Side-chain replacements in a nanobody directed at a Phascolarctobacterium relaxase domain protein

Target sequence: MAIVKTTTQNPKTLHGILQYIEDPNKTTSAFTSGSGISANYALEEMNLVKYVHHKTDRRQYKQFIVSFNEQESIMLSNEFLHQLAKEISKYFSFAYHTFWAIHLDNKNKHIHFIVNSVNTFTGEKLSFWKQELCDFKLFVDKLIQSYGLTPVKMYSHKASDEKQ

Starting nanobody (VHH) sequence: QVQLVESGGGLVRTGGSLRLSCAASGSDLGAIRFKWYRQAPGLQREWIATIFFLDIPVYASSVEGRFTGSRENEETVYLYLNNLEPEDTAVYYCEVLVFRTGKYYWGQGTQVTVSS

Backbone model:
Amino acid sequence: MAIVKTTTQNPKTLHGILQYIEDPNKTTSAFTSGSGISANYALEEMNLVKYVHHKTDRRQYKQFIVSFNEQESIMLSNEFLHQLAKEISKYFSFAYHTFWAIHLDNKNKHIHFIVNSVNTFTGEKLSFWKQELCDFKLFVDKLIQSYGLTPVKMYSHKASDEKQ
Amino acid sequence: QVQLVESGGGLVRTGGSLRLSCAASGSDLGAIRFKWYRQAPGLQREWIATIFFLDIPVYASSVEGRFTGSRENEETVYLYLNNLEPEDTAVYYCEVLVFRTGKYYWGQGTQVTVSS
């Protein structure tokens, strides 16, 4: 079962968060992409939407992180994660420019999704509260299941092995 | 503007089957997500199924195995109700989310009555 979480806006700027998640120690250009935008011009294209709709202030983006545990991460090829990230991003990219990066520097692989705060078509700010997050998590879980994958529960060892 | 029309409700005996449909109409809706709810007399509205834009159905545990949701096309879904019991008697509602606009729409409901 994928863990889906969202964060407060830090860094405050779209440039800052895109620079942060594109860290070459964590990812490469082969594992970053844009949905609804060109990856190379994500910042410019997302900001243009804000400018056109006169909504350049306040929240600049929303971040979602889809995380896999260590055993899931061992089972998932990087190519499959790329395909999965692309399919997950469609959830937002029908309405919001989205950039994503797969981070491979940890035993727990994860995908960062940076969603523009302004709807490309209507100019409304993204609103993503309790029910919408639940629906997104449900979509991610069922999408993963449709590829024949299920979250692998961690098997605990005997407590004596871990000594508390 | 988006309009939803539910249909397919009716009276059926215990063990019977029905097919509900929900059709969304509007120009160029793009990707949409359907949800089915039901409300029995005196009870709160209950979520029973979600059908995402990739024809990915999800069911409430109370109906899983008996009800099947499917997408006919981008604007129409079906809910197949099998092995109906009196406890399934309710008004069944369709909700649509249009992803492009973020707007929600509800249908008028269709009555399902299961007699013993």
């Amino acid at each position: 079962m994928a863990i889906v979480k969202t964060t407060t806006q830090n860094p405050k700027t779209l440039h800052g968060i895109l620079q942060y998640i594109e860290d070459p120690n964590k990812t490469t250009s082969a594992f970053t992409s844009g949905s609804g935008i060109s990856a190379n011009y994500a910042l410019e294209e997302m900001n243009l939407v804000k400018y056109v709709h006169h909504k350049t202030d306040r929240r600049q983006y929303k971040q979602f992180i889809v995380s896999f545990n260590e055993q899931e991460s061992i089972m998932l090829s990087n190519e499959f994660l790329h395909q999965l990230a692309k399919e997950i991003s469609k959830y937002f990219s029908f309405a919001y420019h989205t950039f994503w990066a797969i981070h491979l520097d940890n035993k727990n692989k994860h995908i960062h999704f940076i969603v523009n705060s302004v709807n490309t078509f209507t100019g409304e700010k993204l609103s993503f509260w309790k029910q919408e997050l639940c629906d997104f998590k449900l979509f991610v879980d069922k999408l993963i299941q449709s590829y024949g994958l299920t979250p692998v529960k961690m098997y605990s060892h005997k407590a004596s092995d871990e000594k508390q | 503007q988006v309009q939803l029309v539910e249909s397919g409700g009716g009276l059926v005996r215990t063990g019977g089957s029905l097919r509900l449909s929900c059709a969304a109409s509007g120009s160029d809706l793009g990707a949409i997500r359907f949800k089915w709810y039901r409300q029995a007399p005196g009870l709160q509205r209950e979520w029973i199924a979600t059908i995402f834009f990739l024809d990915i159905p999800v069911y409430a545990s109370s109906v899983e195995g008996r009800f099947t949701g499917s997408r006919e096309n981008e604007e129409t879904v079906y809910l197949y109700l099998n092995n109906l019991e009196p406890e399934d008697t309710a008004v069944y509602y369709c909700e649509v989310l249009v992803f492009r606009t973020g707007k929600y729409y509800w249908g008028q409901g269709t009555q399902v009555t299961v007699s013993s």

The target was a relaxase/mobilization nuclease domain-containing protein from Phascolarctobacterium. Residues are numbered sequentially along each chain, not by an antibody convention. All structures and binding outcomes were computed, and none was measured.

The site spanned two helical stretches of the target and nearby loops. In the starting model, the nanobody's CDR2 covered a largely hydrophobic surface formed by target Y91, L138, F139 and L143, bordered by K90 and K142. CDR1 formed salt bridges to target D135 through R33 and K35, while CDR3 reached target loop residues F94, N119, F121 and T122. Each trial was made on, and compared with, the best design so far, termed the template.

1. Should I56→V be adopted, the model predicted, the target would be held more weakly. Nanobody I56, in CDR2, had rested against target F139, K142 and L143, whereas the variant could not be placed reliably on the target. Valine is one carbon shorter, so it may have reached this nonpolar surface less well. The starting design remained the template.

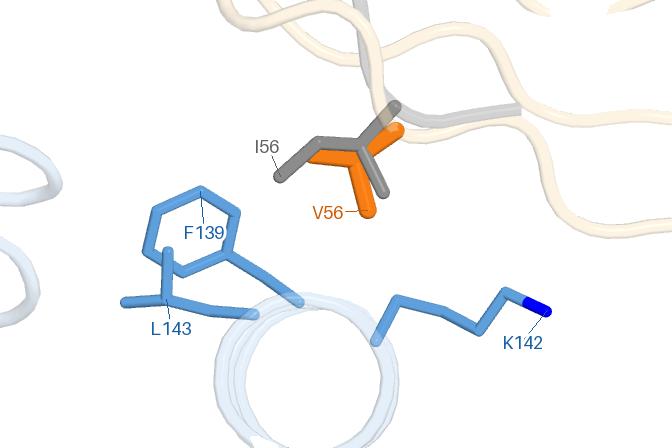
I56→V beside target F139, K142 and L143, with the old side chain in gray, the new one in orange and the target's residues in blue. In every panel, a dashed line is a polar contact in that particular model; the description keeps to bonds found in a majority of the models.

2. Here R100→S sharply lowered predicted binding. This CDR3 arginine of the nanobody had lain against target F121 and formed a backbone hydrogen bond to N119. The variant gave no dependable model of the complex and was discarded. Serine keeps the backbone but offers little surface to an aromatic ring, which suggested that the long side chain helped to seat the loop.

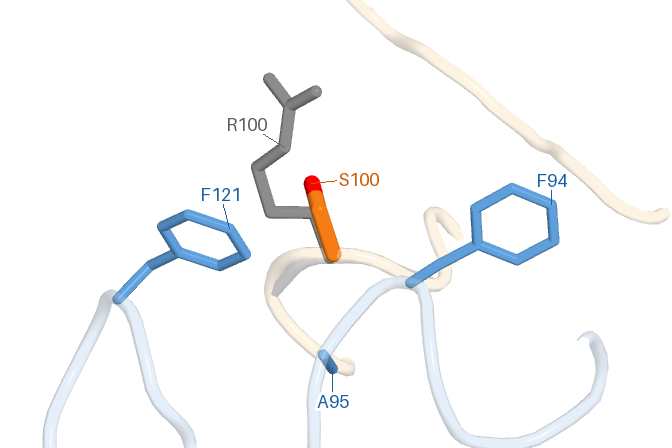
R100→S with target F94, A95 and F121.

3. The Y104→W variant showed poorer predicted binding and was not kept. Nanobody Y104, in CDR3, had only grazed target E132, and with tryptophan the binding arrangement became uncertain. So marginal a contact did not explain the loss, although the larger ring or the missing hydroxyl may have contributed.

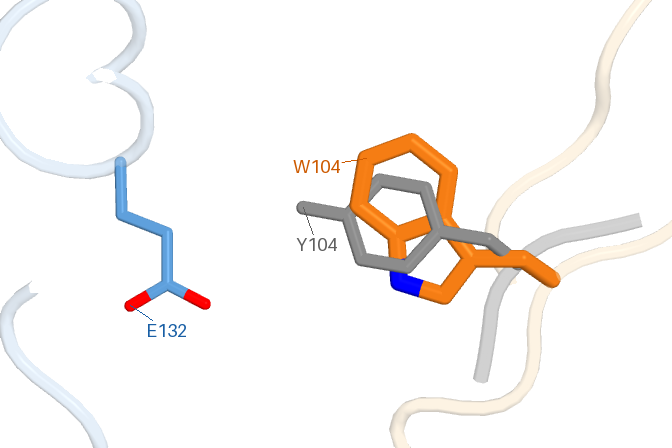
Y104→W near target E132.

4. For the F52→L variant, the interface was predicted to bind far worse. Nanobody F52, in CDR2, had sat in the middle of the hydrophobic surface, against target Y91, L138 and F139. Leucine yielded no reliable placement and was dropped. Because it is also nonpolar, the result suggested that the position needed the breadth and flatness of a ring.

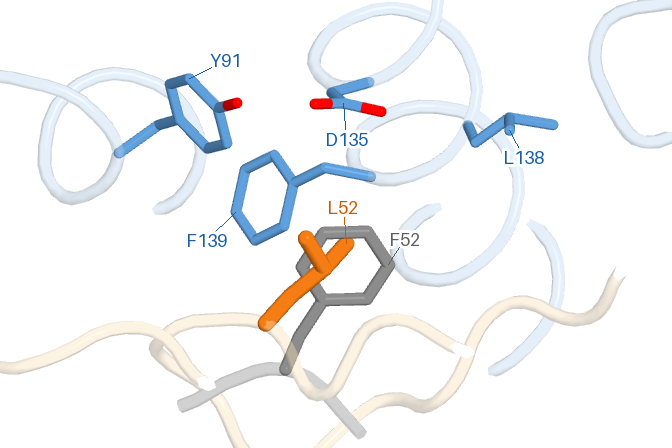
F52→L among target Y91, D135, L138 and F139.

5. With F99→A adopted, the target was predicted to be held more tightly. This CDR3 position of the nanobody touched target F94 both before and after the replacement. Elsewhere, nanobody I32 gained contact with target Y91 and L54 with E87, while A31 left target F94 and T101 left T122. Removing the bulky ring may have let the loops settle more favorably. The variant became the template.

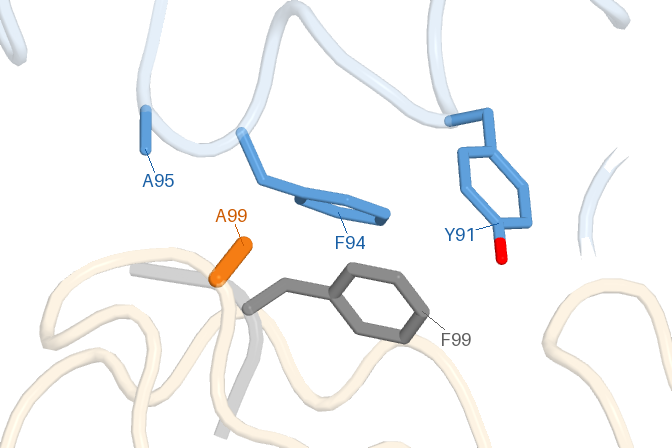
F99→A with target Y91, F94 and A95.

6. Here F52→W greatly reduced predicted binding, and the template was unchanged. The nanobody's phenylalanine had contacted target Y91, D135 and F139, but no trustworthy arrangement emerged for tryptophan. The larger ring may have been hard to accommodate among the neighbors present in this template.

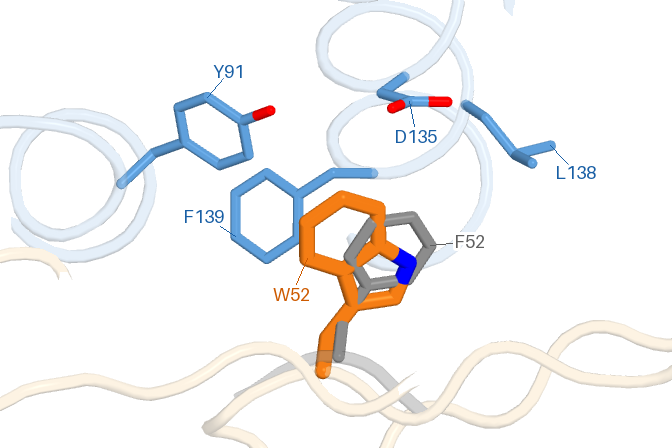
F52→W among target Y91, D135, L138 and F139.

7. The V58→A variant showed better predicted binding and became the template. Alanine at this CDR2 position of the nanobody kept the contacts that valine had made with target L138 and K142, while nanobody L54 lost touch with target F139. With no new contact to account for the gain, one possibility was that the smaller side chain allowed a less crowded fit.

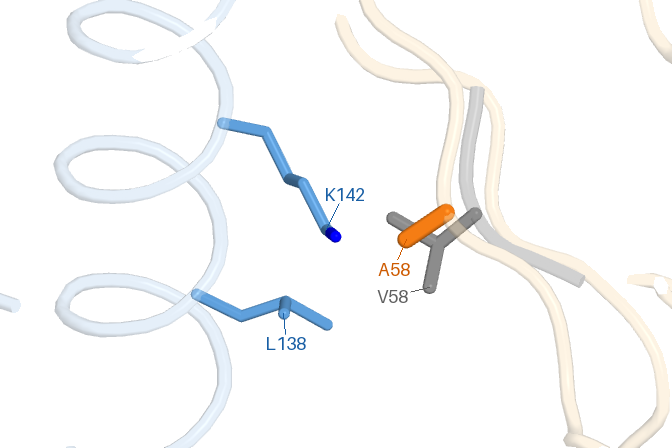
V58→A beside target L138 and K142.

8. For the P57→E variant, the computed interface bound much as before. Proline and glutamate at this CDR2 position of the nanobody each only brushed target K142. The added negative charge formed no salt bridge with that lysine, probably because the side chain was poorly placed to reach it. The template was retained.

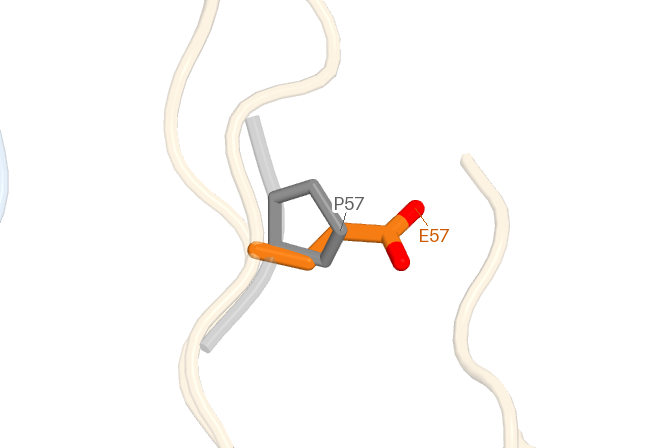
P57→E, with no target residue close enough to be drawn.

9. Were F52→W adopted on the template now carrying V58→A, the target was predicted to be held about equally tightly. Nanobody F52 had contacted target Y91, D135, L138 and F139. Tryptophan gave up Y91, kept the others, reached K142 and hydrogen-bonded to D135. Nanobody R33 also lay more closely against target D135, but R100 lost its backbone bond to target N119. The contrast with trial 6 suggested that alanine at 58 had made room for the larger ring. Without a net gain, phenylalanine stayed.

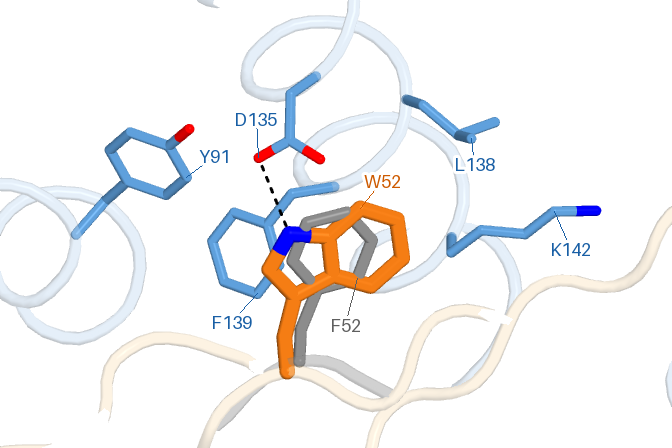
F52→W among target Y91, D135, L138, F139 and K142.

10. Here I56→V lowered predicted binding, as it had in the starting design. Valine preserved the isoleucine's contacts with target K142 and L143, but a hydrogen bond that the template made from nanobody Y104 to target E132 was lost. The shorter side chain may have fitted less snugly and shifted the nanobody slightly. Isoleucine was kept.

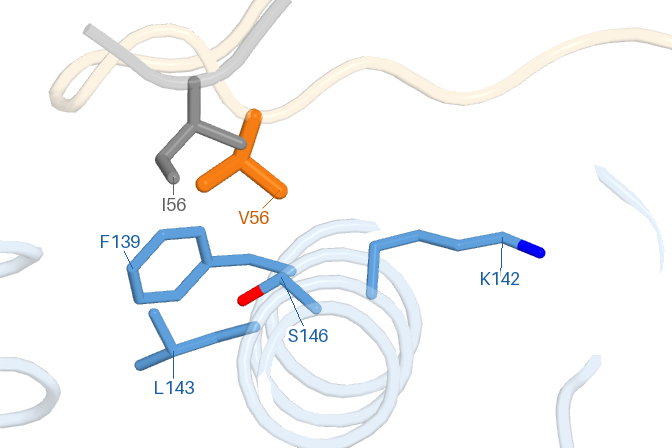
I56→V with target F139, K142, L143 and S146.

11. The R33→K variant showed essentially unchanged predicted binding. In the nanobody's CDR1, lysine maintained the arginine's salt bridge to target D135 and added one to E132. Meanwhile, nanobody R100 lost its hold on target N119 and F121, which may have offset the additional charge pairing. The replacement was not carried forward.

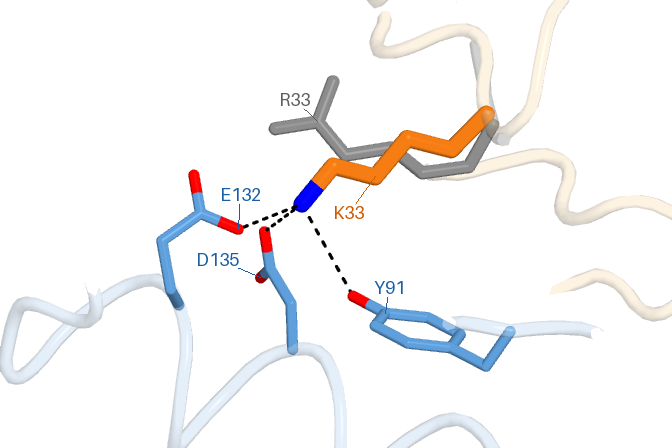
R33→K with target Y91, E132 and D135.

12. For the F52→L variant of the current template, the interface was again predicted to bind far worse. The nanobody's phenylalanine had touched target Y91, D135, L138 and F139, and with leucine the complex could not be modelled with confidence. The template that had tolerated tryptophan thus did not tolerate leucine, consistent with a need for an aromatic ring, and F52 remained.

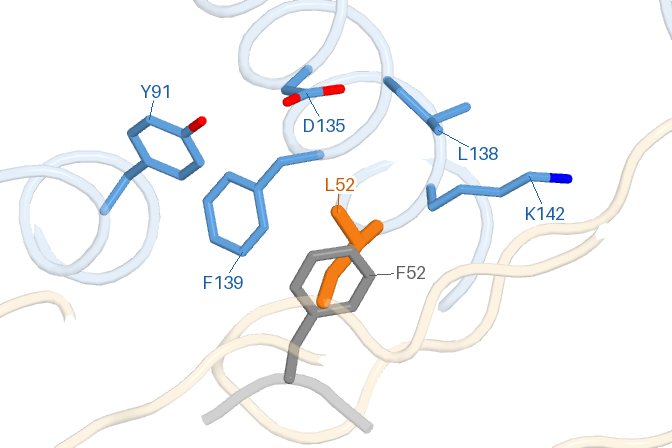
F52→L among target Y91, D135, L138, F139 and K142.

13. With G102→F, the target was expected to be held more tightly. Glycine at this CDR3 position of the nanobody had made no lasting contact, whereas phenylalanine nestled against target Y91, F92, Y96 and L126. Nanobody K103 also gained a salt bridge to target E124, although F52 lost contact with target D135. The gain probably came from covering an aromatic, nonpolar patch that glycine had left unused. This variant became the template.

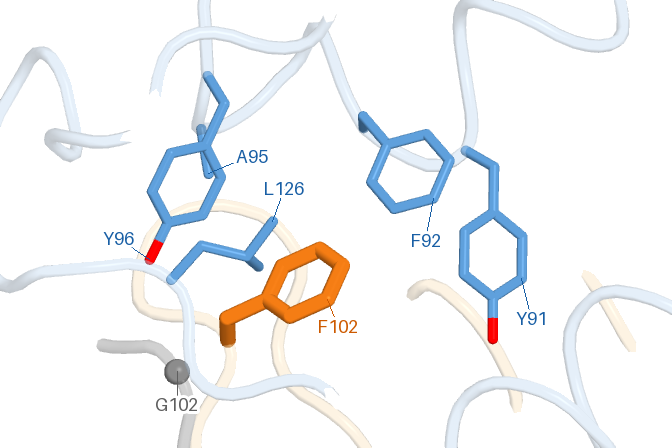
G102→F among target Y91, F92, A95, Y96 and L126.

14. Here F52→R steeply lowered predicted binding and was rejected. The nanobody's phenylalanine had lain against target Y91, L138 and F139, while the arginine variant found no convincing placement. Although target D135 was nearby, a flexible, charged side chain was probably a poor substitute for a ring on this hydrophobic surface, particularly with target K142 also close.

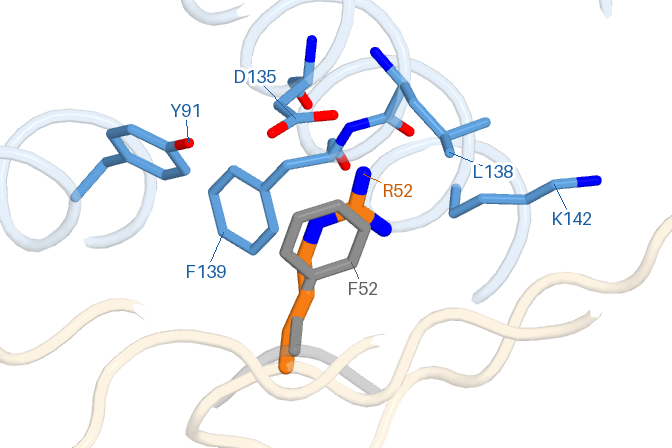
F52→R, laid onto the template's pose, with target Y91, D135, L138, F139 and K142.

15. The R33→Y variant showed about the same predicted binding, so arginine was kept. Tyrosine at nanobody position 33 replaced the salt bridge to target D135 with a hydrogen bond and close contact to the same residue. Together with the lysine result, this suggested that a hydrogen-bond donor sufficed, perhaps because nanobody K35 still supplied a positive charge.

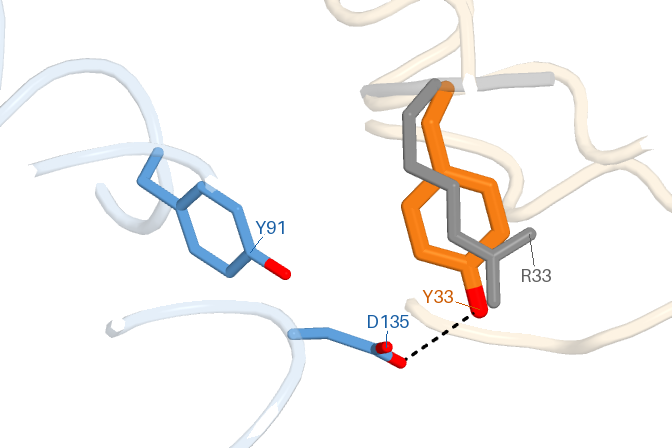
R33→Y with target Y91 and D135.

16. For the K103→H variant, the interface was predicted to bind much the same. The salt bridge from this CDR3 lysine of the nanobody to target E124 became a hydrogen bond from histidine. Either polar partner appeared adequate for the glutamate, and the template stood.

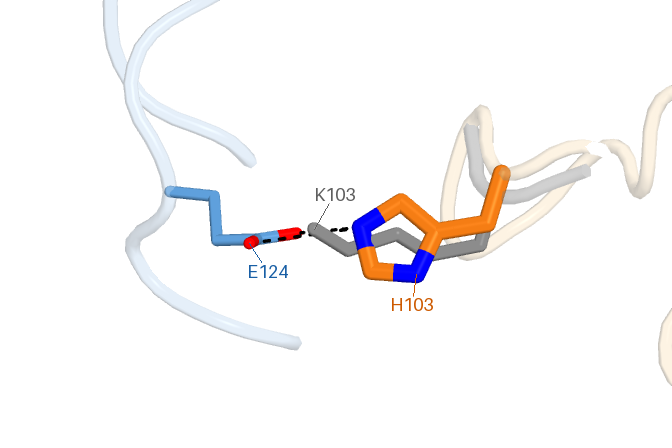
K103→H beside target E124.

The best design overall was V58→A/F99→A/G102→F. It was predicted to bind far better than the starting nanobody, and its interface was modelled with confidence.

Final nanobody sequence: QVQLVESGGGLVRTGGSLRLSCAASGSDLGAIRFKWYRQAPGLQREWIATIFFLDIPAYASSVEGRFTGSRENEETVYLYLNNLEPEDTAVYYCEVLVARTFKYYWGQGTQVTVSS

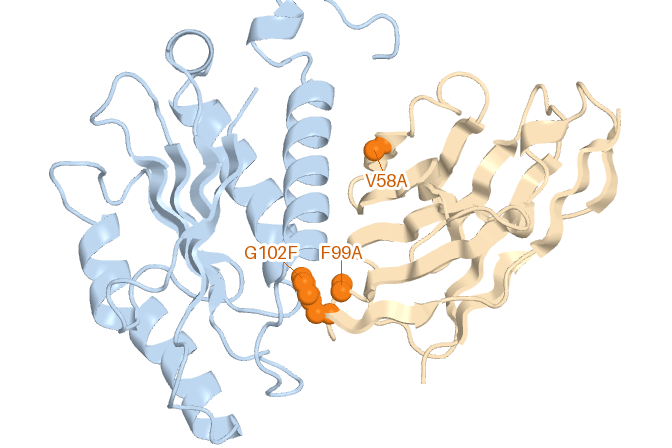
The whole final complex, with the target in pale blue, the nanobody in pale orange and the side chains that differ from the start as orange spheres.

The predictions favored a binder with aromatic rings on the target's hydrophobic surfaces: F52 against target Y91, L138 and F139, and F102 against target Y91, F92, Y96 and L126. Nanobody F53 also covered target K90, Y91 and F139, though it was never varied. Around these rings, the models preferred isoleucine at 56 beside target K142 and L143, a long arginine at 100 beside target F121, and small alanines at 58 and 99. Target D135 and E124 appeared to need only suitable polar partners, with arginine, lysine or tyrosine serving at nanobody position 33 and lysine or histidine at 103. The replacements to avoid, on these predictions, were leucine or arginine at 52, valine at 56, serine at 100 and tryptophan at 104, where the final tyrosine hydrogen-bonded to target E132. Tryptophan at 52 was tolerated only once position 58 was alanine, and even then it brought no predicted advantage.